Designing a minibinder for an ABM domain protein

The target is an ABM domain-containing protein from Haladaptatus, possibly one domain of it. All structures and outcomes here come from modelling, so they are plausible but untested.

Target sequence: MSEVVLVRQQLRPRKTEKLREWCAELEAREDEVMETLDNERVFTEARFLRSSEDGDFLFTFMEADDIEATKEAVEASEFDIDDDHAEVMDDVLVSGSTELLTPLDYFSNSARM

Starting design: QSARERERLARRRRILERAIRNLERELEEAKKNGADPRLILFLEFQIAWLRKLLKRAEEEEQQ

Predicted structure:
Amino acid sequence: MSEVVLVRQQLRPRKTEKLREWCAELEAREDEVMETLDNERVFTEARFLRSSEDGDFLFTFMEADDIEATKEAVEASEFDIDDDHAEVMDDVLVSGSTELLTPLDYFSNSARM
Amino acid sequence: QSARERERLARRRRILERAIRNLERELEEAKKNGADPRLILFLEFQIAWLRKLLKRAEEEEQQ
């Protein structure tokens, strides 16, 4: 019943280390991140970096309970980490570069919990 | 609020306004091109998230 998306976005030149540093900070602030995910009903969020001759790309996997409901839930958000995140992403991503990758399948083994 | 704090809040507001405008343009292009509904929904979610942050930033700036 959950919804999954995988998006690819292009990084601006020479911004990859800033993205790496921010993602490391997110890991160090995991408790704050988890609060935001719980509020949004996002089950999983994962980021991957791909470097290539044509530039660097950020791939983001998101699994949510219901993305339409997630849109409604964000109005209750009051997390400082979200402000920082928005600033970083505005600086490191190329505008208009968002591409959705086609999902083929998805399995989540409930034994993990 | 100090003058430095007001400058910081104003800069944050402008960044959020720009990010929203860029995503709204991206969303409009996606709709015009008949993009996958999941991309549309993802972009709408991002815009809603940024609008909440903008509203908060505007409220803080007025305090």

The 63-residue binder has two helices joined by a loop. Its first helix runs past target Asp83, Glu87 and Asp90 toward the loop at Ser95. Its second lays Phe42 on target strand residues Val5, Val7 and Met62, and Phe45 and Trp49 around target Val74. Each step makes swaps in the running best, initially this design.

1. Q: What happens with R18K and L41Q, where binder Arg18 forms a salt bridge with target Asp90 and Leu41 rests on target Ile67? A: The pair is computed to be strongly unfavorable, and the model cannot place the binder reliably. Lysine keeps the charge but offers fewer hydrogen bonds, while glutamine is a polar partner for isoleucine. Either could matter.

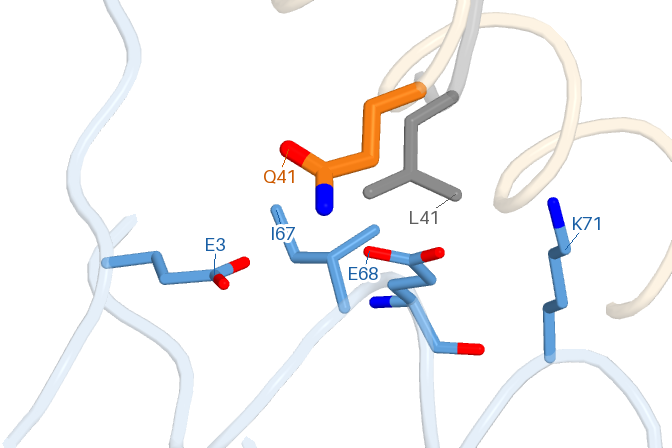
L41Q near target Ile67, Glu68 and Lys71, with the old side chain gray, the new one orange and target residues blue. Each close-up shows one of several predicted models, with close polar atoms joined by dashes; the text counts only contacts that most of the models share.

2. Q: How does R18K fare with K52V, which replaces a binder lysine lying along target Val74, Glu75 and Ser77? A: It underperforms badly in silico, again without a dependable binding mode. The shared R18K is a suspect, but valine also has less reach and favors helices less.

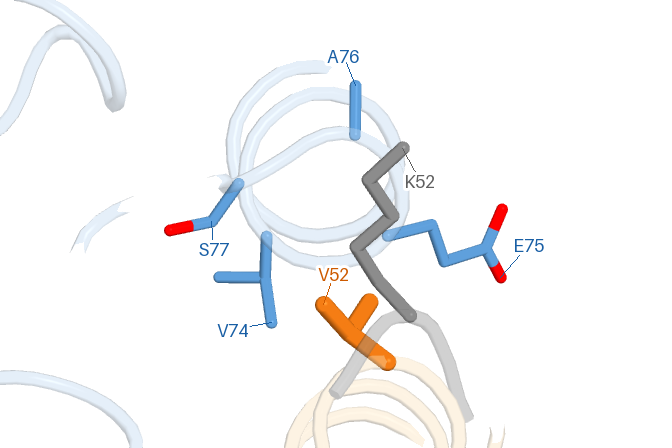
K52V beside target Val74, Glu75 and Ser77.

3. Q: What about R38L and F45Y, where binder Arg38 touches target Pro103 and Phe45 sits among target Met62, Thr70, Lys71 and Val74? A: The variant outperforms the start in silico and becomes the running best. Leu38 meets target Val5 and Leu100, while Tyr45 keeps the ring's contacts and hydrogen-bonds to target Glu40. Binder Ala48 also reaches target Lys71. Both the nonpolar packing and the added hydroxyl plausibly help.

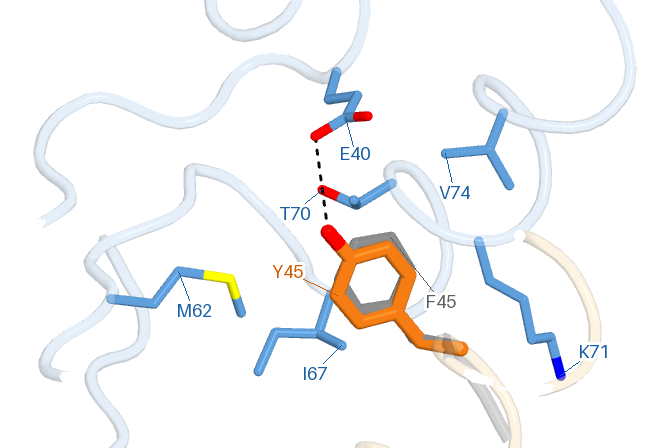
F45Y among target Glu40, Met62, Thr70, Lys71 and Val74.

4. Q: What do R18F and N22Y do in place of the binder's bridge to target Asp90 and its asparagine against target Ser95? A: They are computed to be highly unfavorable, with no trustworthy placement. Phenylalanine cannot form the salt bridge, and two bulky rings may suit this polar edge poorly.

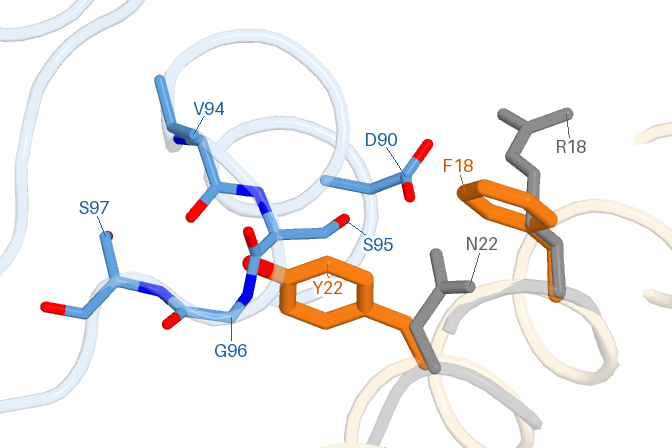
R18F and N22Y near target Asp90, Ser95 and Gly96.

5. Q: And R11N with A19R, where binder Arg11 only grazes target Glu87 and Ala19 grazes target Asp90? A: This step underperforms by a wide margin in silico. Asn11 makes no lasting contact. Arg19 pairs with Asp90 but approaches the target's own Arg12, and the binder's Arg12 loses target Asp83. Repulsion and lost contacts may outweigh the new bridge and some gains at target Thr98 and Glu75.

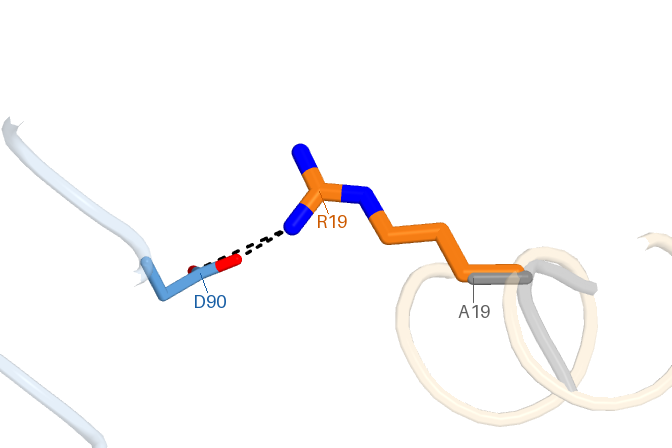
A19R beside target Asp90.

6. Q: What follows from I15P and E44K, given that binder Ile15 lies against target Glu87 and Asp90, and Glu44 pairs with target Lys71? A: The computed effect is very unfavorable, and the binder's position becomes uncertain. Proline tends to break helices, and Lys44 would face a like charge, so either swap could be responsible.

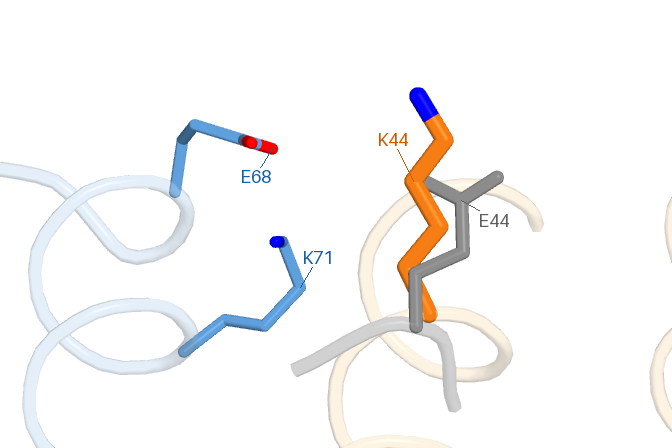
E44K near target Glu68 and Lys71.

7. Q: How do R12Y and F42V compare, when binder Arg12 bridges to target Asp83, Asp84 and Glu87, and Phe42 covers target Val5 and Val7? A: They come out about level in silico and are not kept. Tyr12 hydrogen-bonds to Asp83 and lies against it and Glu87, while Val42 retains only Val5. The tyrosine's contacts may offset the losses.

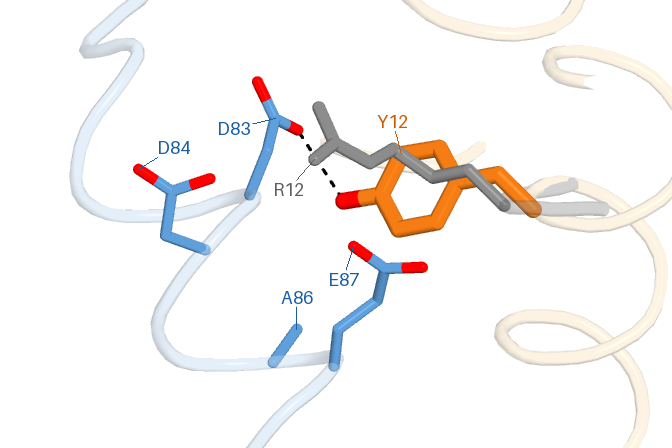
R12Y near target Asp83, Asp84 and Glu87.

8. Q: What of N22V and W49R, where binder Asn22 touches target Ser95, and Trp49 nestles among target Val74, Asp82, His85 and Ala86, hydrogen-bonding to Asp82? A: The design underperforms severely in silico and finds no convincing fit. Arginine might seem a match for Asp82, but it probably cannot replace the broad indole surface. Val22 may contribute too.

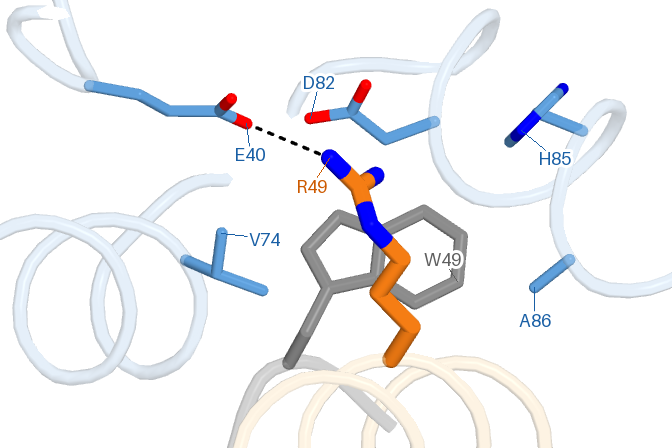
W49R among target Val74, Asp82, His85 and Ala86.

9. Q: What results from F42E and E44N, which replace the binder's ring on target Val5 and Val7 and its bridge to target Lys71? A: The combination is computed to be markedly unfavorable, leaving the docking unresolved. A carboxylate on the valines would likely be costly, and neutral asparagine cannot keep the ion pair.

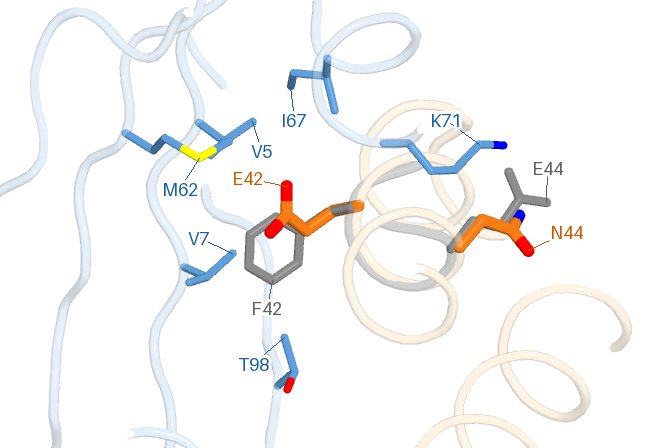
F42E and E44N near target Val5, Val7, Met62 and Lys71.

10. Q: What does A19M do alone, at the binder alanine that just brushes target Asp90? A: It is computed to be favorable and joins the running best. Met19 settles against target Ala86 and Asp90, although binder Glu26 loses its hydrogen bond to target Thr98 and Asn22 its packing on target Ser95. Methionine probably fills spare room without the charge that arginine brought.

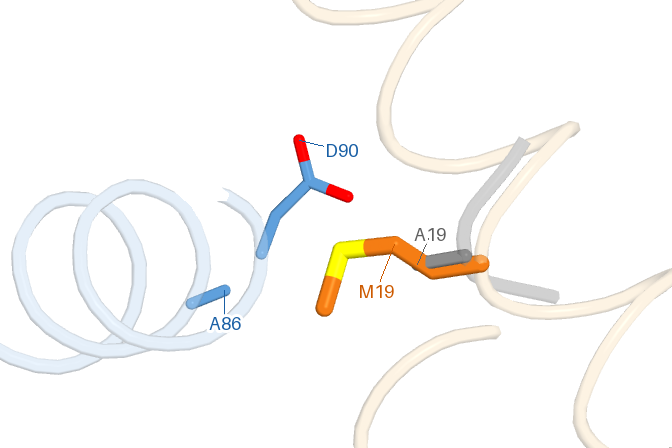
A19M beside target Ala86 and Asp90.

11. Q: How does W49H alone fare at the binder tryptophan between target Val74, Asp82, His85 and Ala86? A: It underperforms the running best in silico. His49 keeps Val74 and hydrogen-bonds to target Glu40, but gives up the other three partners. The smaller ring probably leaves the site underfilled.

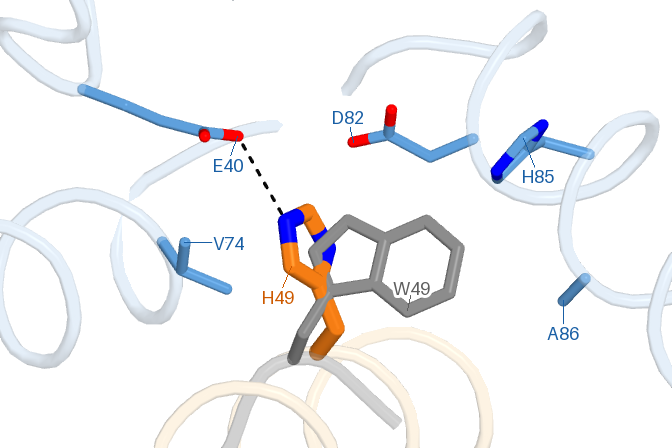
W49H among target Glu40, Val74, Asp82, His85 and Ala86.

12. Q: What if W49E replaces that tryptophan while L53H replaces the binder leucine resting on target Asp82? A: The outcome is computed to be sharply unfavorable, with no reliable complex. Glutamate would lose the ring's packing and put negative charge near target Asp82 and Glu40. The histidine's share is unknown.

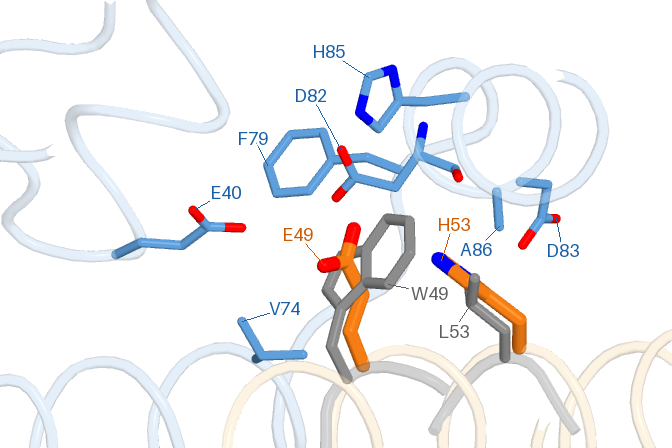
W49E and L53H near target Glu40, Val74, Asp82 and Asp83.

13. Q: What comes of L38R and L53M, where binder Leu38 contacts target Val5, Leu100 and Pro103, and Leu53 contacts target Asp82? A: In silico the pair underperforms heavily, and the model settles on no clear arrangement. Arginine may suit that nonpolar patch less well, but the starting design accommodated it, so Met53 or the combination may matter.

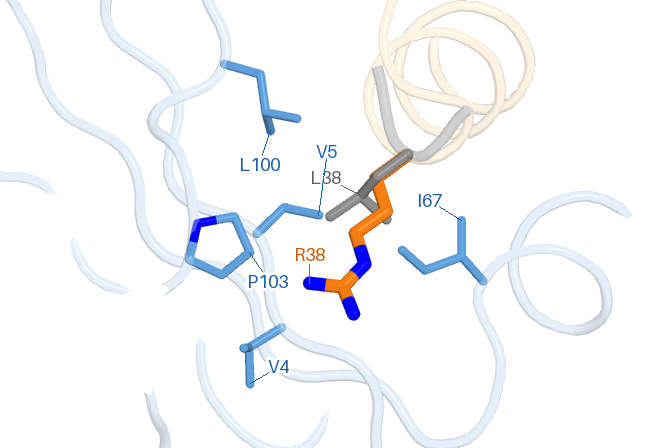
L38R near target Val5, Leu100 and Pro103.

14. Q: How do Y45H and W49H behave together, when binder Tyr45 bonds to target Glu40 and touches target Met62, Thr70 and Lys71, and Trp49 spans target Val74 to Ala86? A: They are computed to be very unfavorable. Both histidines hydrogen-bond to Glu40, and His45 also to Thr70, but packing on Met62, Lys71, His85 and Ala86 disappears. The drop exceeds that of W49H alone, suggesting that position 45 also benefits from a larger ring.

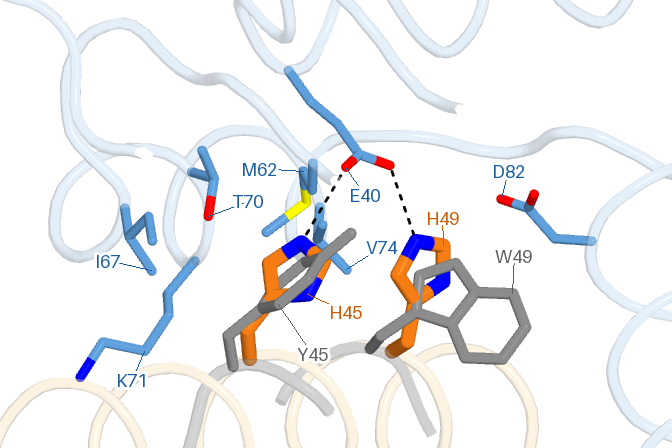
Y45H and W49H near target Glu40, Met62, Thr70, Val74 and Asp82.

15. Q: What about L16F and F42W, where binder Leu16 scarcely reaches target Ala86 and Phe42 lies on target Val5 and Val7? A: This variant outperforms the running best in silico and replaces it. Phe16 spreads over target Asp83, Ala86 and Glu87, and Trp42 adds target Met62. Binder Arg12 also gains a bridge to target Asp84. Greater surface coverage is the likely reason, though neither swap is tested separately.

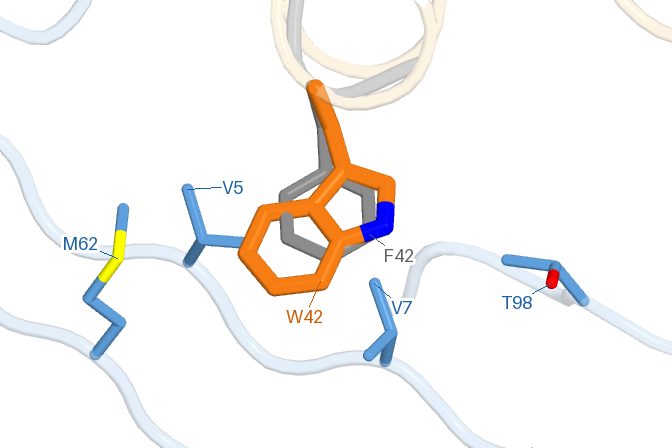
F42W over target Val5, Val7 and Met62.

16. Q: What is the effect of D36H and L41A, where binder loop residue Asp36 touches target Leu100 and Leu41 touches target Ile67 and Glu68? A: The computed result is essentially unchanged, so the running best stays. His36 adds target Pro103, while binder Leu38 loses both Leu100 and Pro103. Ala41 keeps only Ile67. The gain and losses may roughly cancel.

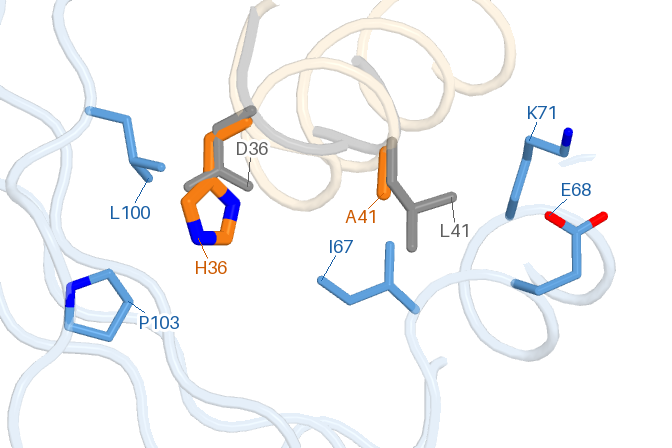
D36H and L41A near target Ile67, Glu68, Leu100 and Pro103.

17. Q: What happens with K31R and I40V, at binder positions with no persistent target contact? A: They are computed to be about neutral and are not adopted. The new side chains also stay clear of the target, which fits such conservative swaps having little effect.

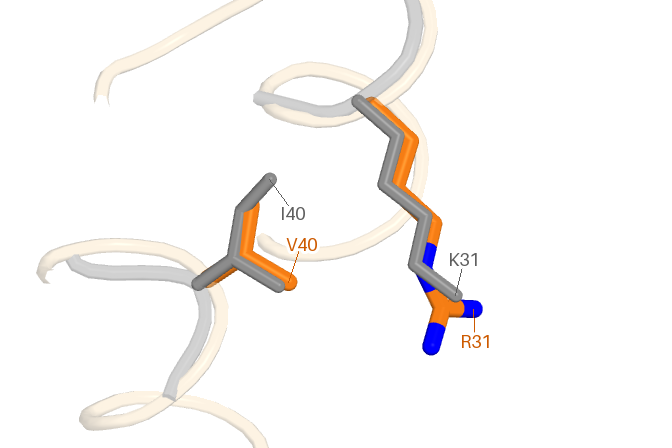
K31R and I40V, with no target residue close enough to draw.

18. Q: How do L38E and R56H fare, when binder Leu38 covers target Val5, Leu100 and Pro103, and Arg56 engages target Glu78, the Phe79 backbone, Asp80 and Asp83? A: They underperform in silico. Glu38 only skims Leu100, and His56 keeps just Glu78. Losing nonpolar packing, salt bridges and a backbone hydrogen bond probably explains the decline.

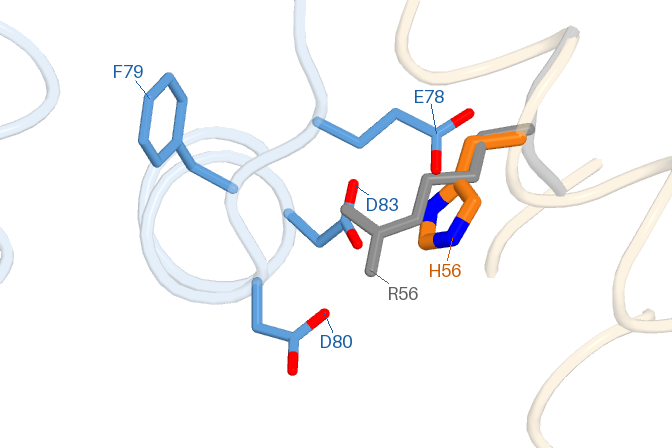
R56H near target Glu78, Phe79, Asp80 and Asp83.

The overall best is the design from step 15, carrying L16F, A19M, R38L, F42W and F45Y. It far outperforms the start in silico, with a confidently modelled interface.

Final design: QSARERERLARRRRIFERMIRNLERELEEAKKNGADPLLILWLEYQIAWLRKLLKRAEEEEQQ

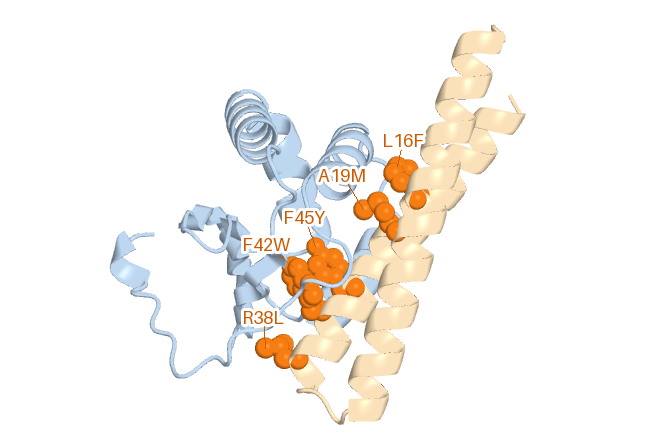
The whole final complex, with the target pale blue, the binder pale orange and side chains that differ from the start as orange spheres.

The predictions favor an aromatic core on the binder's second helix. Trp49 spans target Val74 to Ala86, Tyr45 combines packing with a hydrogen bond to target Glu40, and Trp42 covers target Val5, Val7 and Met62, although valine is tolerated there alongside Tyr12. Around this core they favor nonpolar side chains: Leu38 by target Leu100, and Phe16 and Met19 by target Ala86.

At the rim, the favored designs keep binder Arg12, Arg18 and Arg56 against the target's acidic residues, and Glu44 against target Lys71. Position 12 appears flexible, and the evidence for the others comes only from paired swaps. The predictions argue against histidine at binder position 49 and, less directly, against smaller rings at 45, charges at 19, 38, 42 or 49, and proline within the first helix.